Point mutations in a minibinder against lipoprotein CseA

The target was lipoprotein CseA from Allokutzneria.

Target sequence: MLVAVPVLLAGCAAPSGVRVEGKAAEVERPLPTTVAGQPVTVDVVALLRGDPKVNEKIKYMLSPCESGRYPVDSRYVDVTGDGISEVVLNVQECRLTAYTGYGYNRSGYVYALPPGQPPVQLFATEESGVVVQPDPGSGLVLVRGRYRAGDRSCCPSGEETTVYSWTGTSFVKAGR

Starting binder sequence: RPRYIVRVRARDLDDGESYYINVTIDDDDDDDDEVVRAILRELYLRYGLPADNIFLRITRVRQ

In silico complex, binder last:
């Protein structure tokens, strides 16, 4: 792991508050299909608005951002290991015209999408600053920013990861 | 204020592609919006990512 490579552009560019150091193009493509090549999608905004288990303060955030998009990130991934995709949702504050994780993430959810039936909530966290990520096949990873003195809300200096595993009926914290 | 480096993972919400960059922040600006705006501008200039469709994970790298 090369960590100490100094900012090659730091001395070459006029100070503008932002300089790009090195480039790491990482392509981690989500797979939108996990069931026989036919993705199942739902209106995630309507789903959250209609679920009495979703806190009203979250429902009030479900207005389009300035960009016109809703502040809900959705990823369709099989996280229970049963061959049928769930939908993993993160609700965020609208900052500027972009979505930012950690300090601006407000809640996360996982819904089962059983064929021909209403979606079923399998997991919820309404703790601010926690991002719910799928762990393909059988789990979830919750990522929380770890803040130290002087850190901005956008930009914690560390991360804390909690792994959850599907038991067949619920997600539970797993060992590493 | 001394400059610092943030590590940015950006995900394009349309196609799900992820981008990783390190960005040096020179400005002692206390406004998170200015930091985020600077990052979004760099992502647009370097990768053409529209500012309205990006999910960011930003962490500060010590020293």
């Amino acid at each position: 792991m090369l960590v100490a490579v100094p900012v090659l552009l730091a001395g070459c560019a006029a100070p503008s508050g932002v300089r790009v150091e090195g480039k790491a193009a990482e392509v981690e493509r989500p797979l939108p299909t996990t069931v026989a090549g036919q993705p199942v999608t739902v209106d995630v905004v309507a789903l959250l608005r209609g679920d009495p288990k979703v806190n009203e303060k979250i429902k009030y955030m479900l207005s389009p951002c300035e960009s016109g998009r809703y502040p809900v990130d959705s990823r369709y991934v099989d996280v229970t290991g049963d061959g049928i995709s769930e939908v993993v949702l993160n609700v965020q504050e609208c900052r500027l015209t972009a979505y930012t994780g950690y300090g601006y993430n407000r809640s996360g959810y996982v819904y089962a999408l059983p064929p021909g039936q209403p979606p079923v909530q399998l997991f919820a966290t309404e703790e601010s600053g926690v991002v719910v990520q799928p762990d393909p096949g059988s789990g979830l990873v919750l990522v929380r920013g770890r803040y130290r003195a002087g850190d901005r809300s956008c930009c914690p200096s560390g991360e804390e990861t909690t792994v959850y595993s599907w038991t067949g009926t619920s997600f539970v914290k797993a060992g590493r | 204020r001394p400059r610092y480096i943030v590590r940015v993972r950006a995900r394009d919400l349309d196609d799900g592609e992820s981008y990783y960059i390190n960005v040096t922040i020179d400005d002692d600006d206390d406004d998170d919006d200015e930091v985020v705006r600077a990052i979004l501008r760099e992502l647009y200039l370097r990768y053409g990512l529209p500012a309205d469709n990006i999910f960011l994970r930003i962490t500060r790298v010590r020293q």

All structures and binding effects described here were computed, and none was measured.

The first mutant, A38→K, ranked level with the starting design. Neither side chain at this position in the binder's helix made steady contact with the target, so the added charge apparently had no partner there. The starting design remained the incumbent.

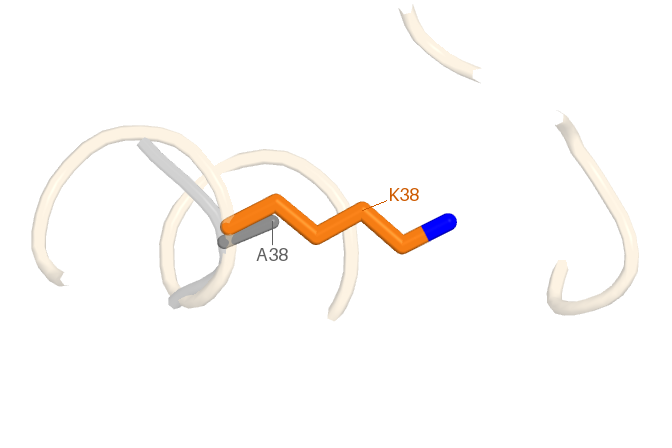
A38→K, with the old binder laid onto the new pose and no target residue close enough to draw; close-ups show the old side chain in gray, the new in orange and target residues in blue. Throughout, dashed lines are the polar contacts of just the one model drawn; the text goes by what most predictions agree on, which may be fewer bonds.

N22→D was predicted to be harmful. The asparagine, in the binder's second strand, had only grazed target R19, and the aspartate mutant could not be placed with confidence. So marginal a contact does little to explain the loss.

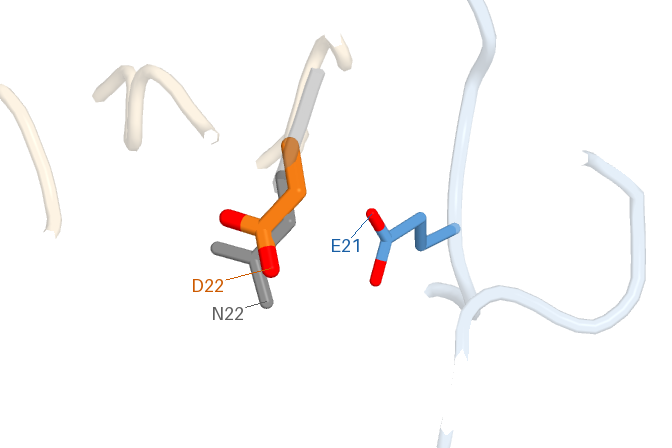
N22→D laid onto the earlier pose, with target E21.

T59→L left computed binding about the same. In the binder's third strand, threonine had rested against target Y102 and E159, whereas leucine met G158 and E159 in a shifted pose. Contacts elsewhere were both made and broken, perhaps offsetting one another, and the mutation was not kept.

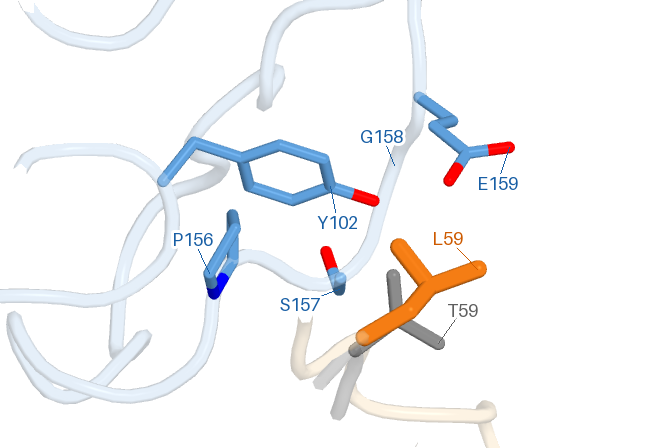
T59→L beside target Y102 and P156 through E159.

S18→I was predicted to be harmless but brought no gain. Serine, in the second strand, had brushed target V27, and isoleucine lay against E28, a charged partner with little to offer a hydrocarbon side chain. The pose moved, and binder L40 left target A98.

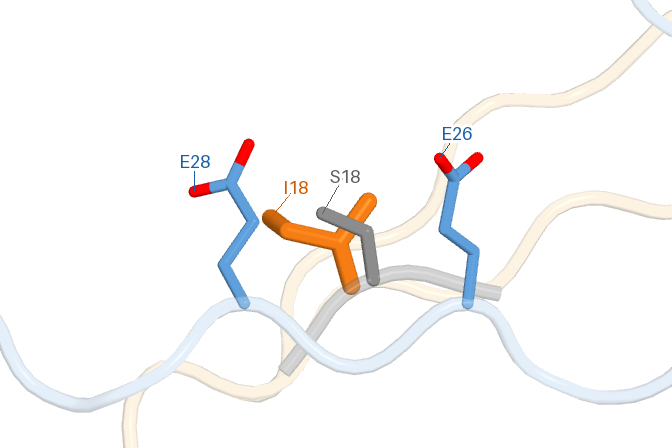
S18→I near target E26 and E28.

Computed binding went down with D32→F. This helix aspartate had hydrogen-bonded to target Y104 and to the backbone of S153 and C154. Phenylalanine is bulkier and cannot make those bonds, which probably explains why the mutant had no reliable pose.

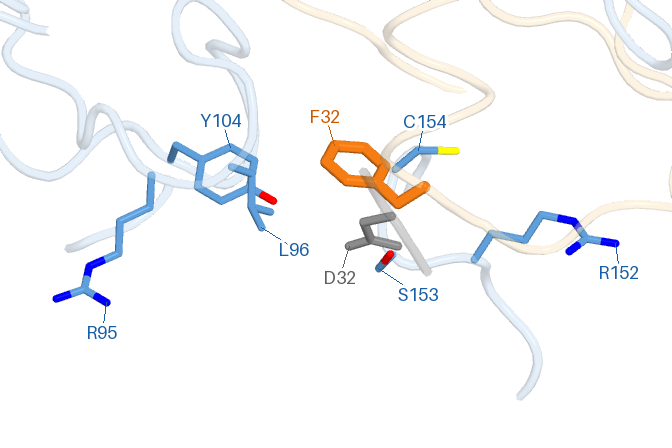
D32→F among target R95, L96, Y104 and R152 through C154.

R3→W ranked lower than the incumbent. The arginine, in the first strand, had no lasting contact with the target, yet tryptophan left the binder's placement uncertain. The contacts offer no explanation.

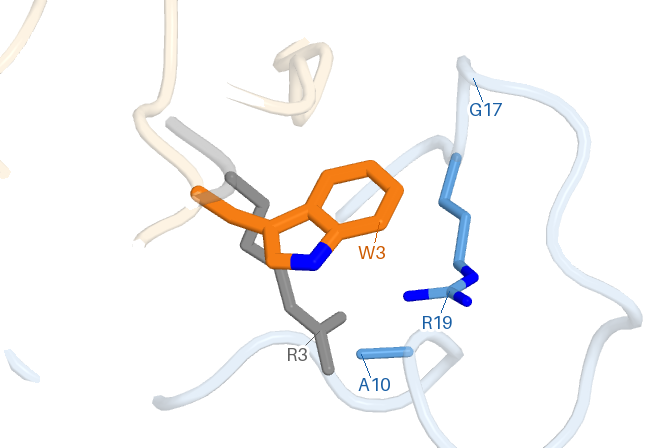
R3→W laid onto the earlier pose, with target A10, G17 and R19.

The predicted effect of R11→D was negative. From the first strand, arginine had formed a salt bridge with target D73 while lying against the like-charged R75. No dependable pose emerged for aspartate, suggesting that the pairing with D73 mattered more than any relief of repulsion from R75.

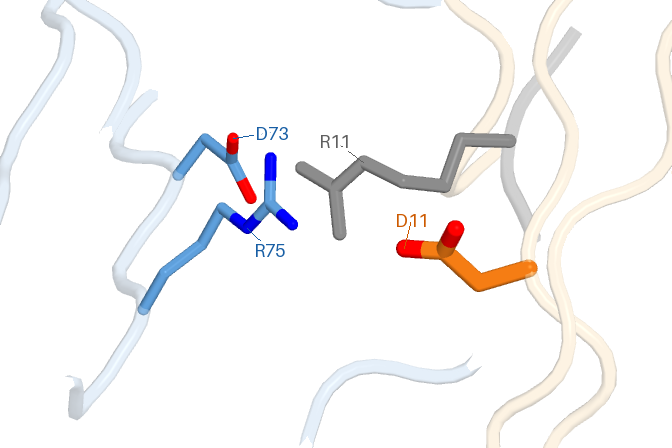
R11→D laid onto the earlier pose, with target D73 and R75.

V6→Y was predicted to stabilize the complex greatly, and the mutant became the incumbent. Both side chains at this first-strand position packed against target C155, but the pose shifted with tyrosine. Binder R9 gained a salt bridge to target E159, binder R60 hydrogen-bonded to the backbone of target G150, and binder V36 replaced V35 against target C154. The larger ring may have seated the binder better against this target loop.

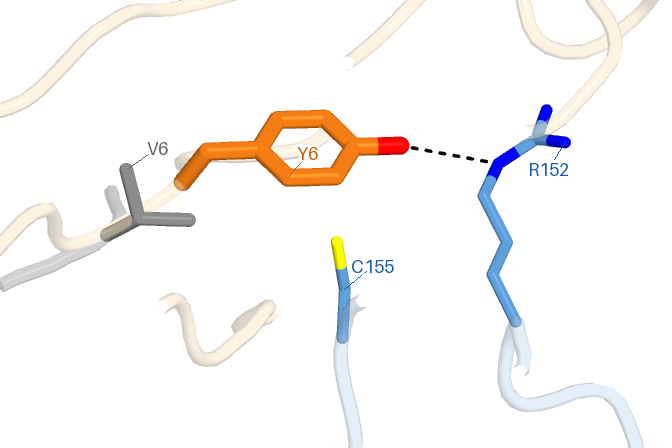
V6→Y beside target R152 and C155.

F55→L ranked far below the new incumbent. The third-strand phenylalanine had packed against target D73, Q92, Y99 and V131, and the leucine mutant found no convincing pose. Hydrophobicity alone was apparently insufficient, and the site may need the breadth of a flat ring.

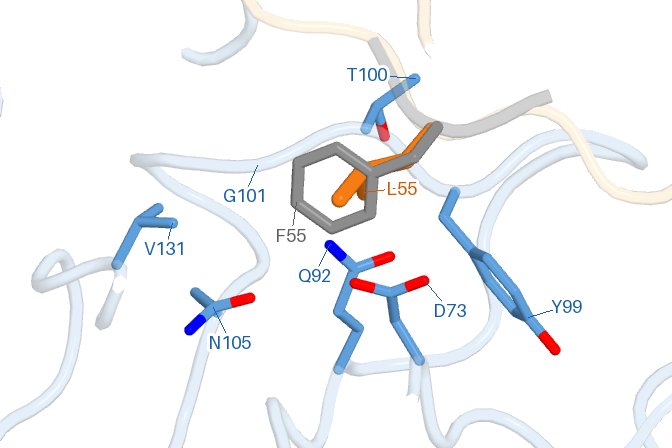
F55→L laid onto the earlier pose, with target residues including D73, Q92, Y99 and V131.

With V23→N, computed binding fell sharply. Valine had made no steady target contact, so the interface does not account for the mutant's uncertain placement. Asparagine suits β-strands less well than valine and may have disturbed the binder's second strand.

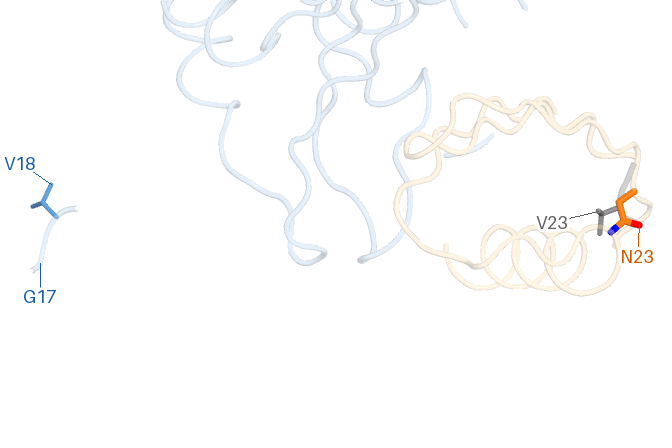
V23→N with target G17 and V18.

R60→K made no appreciable difference to the ranking and was set aside. Lysine, at this third-strand position, preserved the salt bridge to target D151 and the backbone hydrogen bond with P156. It lost arginine's bond to the G150 backbone, but also its closeness to the like-charged R152, and it packed on S157. Either cation seemed adequate.

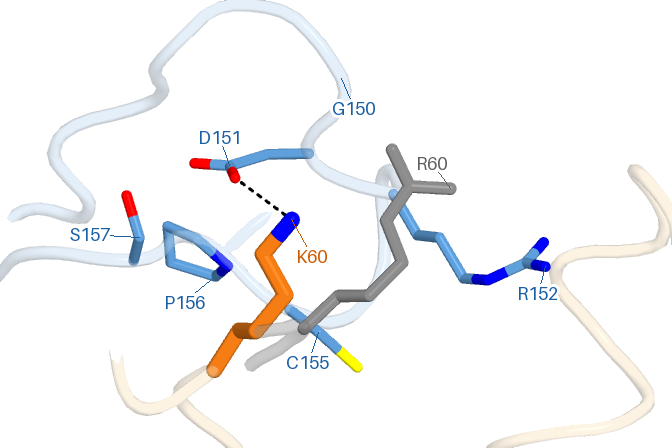
R60→K beside target G150 through R152 and C155 through S157.

I54→V was predicted to be helpful and joined V6→Y in the incumbent. Both residues bonded backbone to backbone with target Y99 from the binder's third strand. The pose shifted and binder N53 lost its hydrogen bond to target R69, so the contacts do not explain the gain, though the smaller side chain may have fitted more easily.

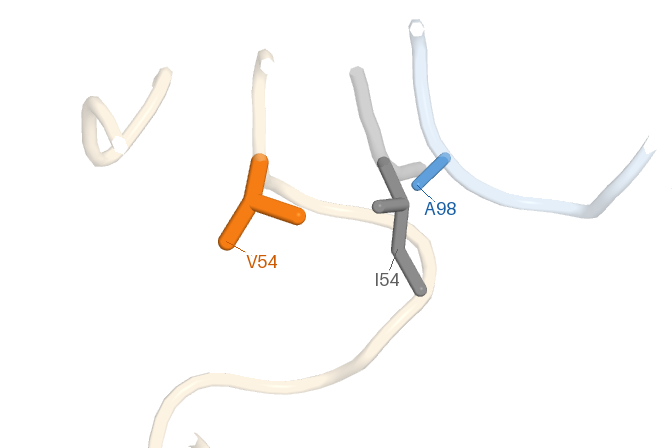
I54→V next to target A98.

L56→F was predicted to destabilize the complex severely. Leucine's backbone had paired with target Y99 and G101, whereas phenylalanine held no steady contact. Binder A51 and V54 also lost their backbone bonds to target A98 and Y99. The ring probably pried the third strand from the target, and new salt bridges from binder D14 and R62 did not compensate.

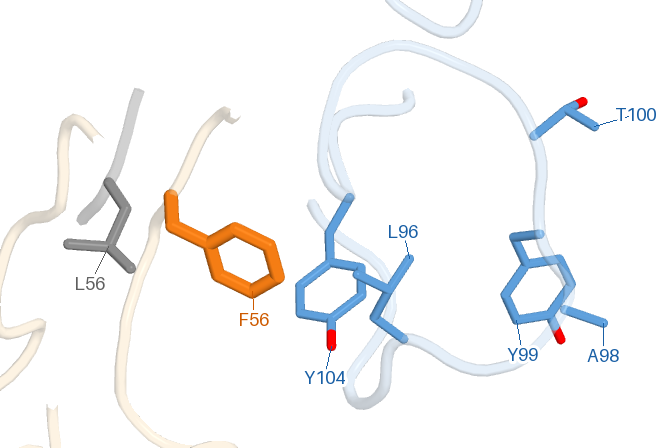
L56→F among target L96, A98, Y99, T100 and Y104.

S18→I, tested again on the current incumbent, ranked about the same as it. Light contacts with target E26, V27 and E28 gave way to packing on E28, while binder R60 lost its salt bridge to target D151. The mutation was again left out.

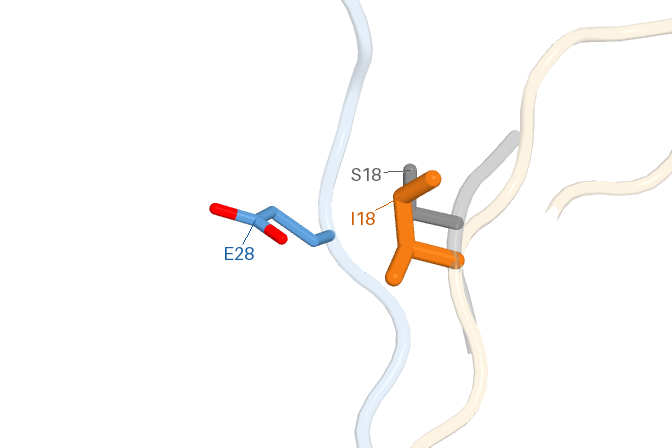
S18→I beside target E28.

Y47→S lowered computed binding. Neither residue at this helix position held on to the target, but binder A51 and D52 lost backbone hydrogen bonds to target A98 and R69, even as L13 and N53 gained contacts with R69. The tyrosine may have supported the loop that follows the helix.

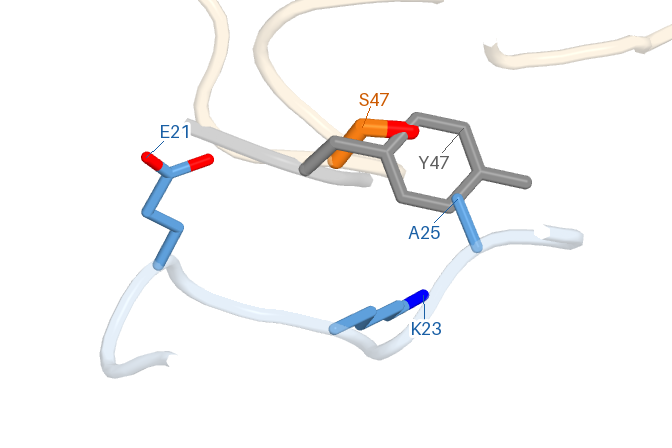
Y47→S, with the old binder laid onto the new pose, and target E21, K23 and A25.

R57→M ranked higher and was carried forward. The third-strand arginine had packed on target Y102 and V143, hydrogen-bonded to Q133 and formed a salt bridge with E159. Methionine gave up the polar bonds but kept the packing and extended it to V131. In the shifted pose, binder R9 gained a hydrogen bond to target Y102, among other exchanges. A flexible nonpolar chain plausibly suited this patch better, particularly as R9 could still pair with E159.

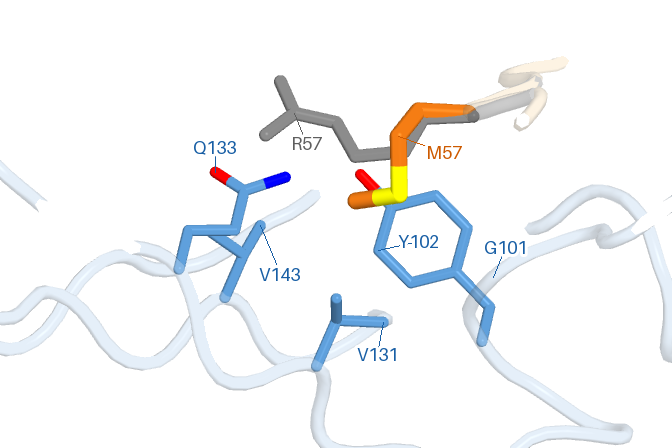
R57→M, with the old binder laid onto the new pose, and target G101, Y102, V131, Q133 and V143.

On this background, T59→L was again neutral in its predicted effect. Threonine only skimmed target Y102, C155, P156 and E159, while leucine packed against Y102, P156 and G158. The closer contact brought no evident advantage, and threonine stayed.

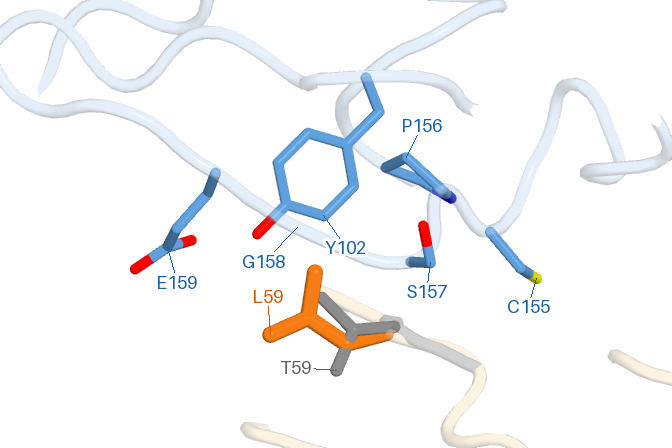
T59→L beside target Y102 and C155 through E159.

L40→M ranked alongside the incumbent and was not adopted. From the helix, leucine had packed on target T97 and A98, whereas methionine scarcely reached A98. Binder L56 picked up contact with A98, which may have offset the loss.

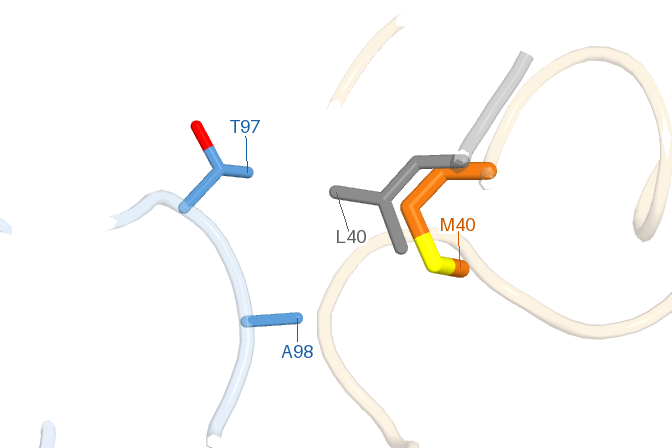
L40→M near target T97 and A98.

The best design overall carried V6→Y, I54→V and R57→M. It ranked far above the starting design, and its interface was predicted with confidence.

Final binder sequence: RPRYIYRVRARDLDDGESYYINVTIDDDDDDDDEVVRAILRELYLRYGLPADNVFLMITRVRQ

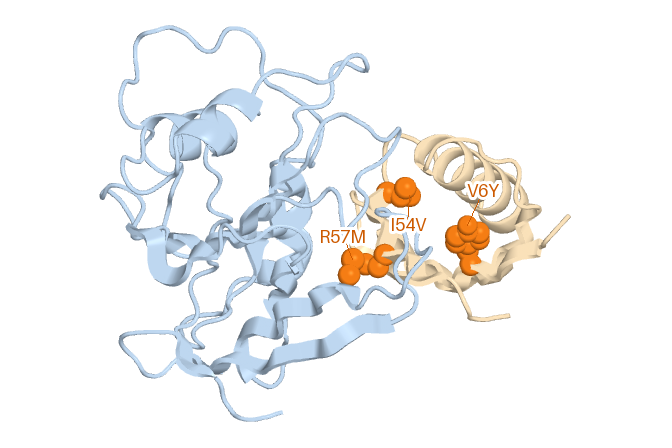
The final complex, with the target in pale blue, the binder in pale orange and side chains that differ from the start as orange spheres.

Against CseA, the predictions favored a binder whose third strand pairs through its backbone with target Y99 and G101. Along that strand they preferred valine to isoleucine at binder position 54, an aromatic ring at 55 against target Y99 and V131, leucine at 56, and methionine at 57 against target Y102, V131 and V143. At the target loop from G150 to P156, they favored tyrosine at binder position 6, which in the final model packed on C155 and hydrogen-bonded to R152, along with aspartate at 32 bonded to target Y104 and the loop's backbone. Positive residues at binder positions 9, 11 and 60 met target E159, D73 and D151, respectively, with lysine also acceptable at 60.

The predictions disfavored shrinking binder F55, putting an aromatic ring at 32 or 56, and reversing the charge at 11. Extra hydrophobic bulk at 18 or 59 gained nothing. They also argued for care at binder R3, N22, V23 and Y47, where the mutations tried ranked lower even though those residues had little or no contact with the target.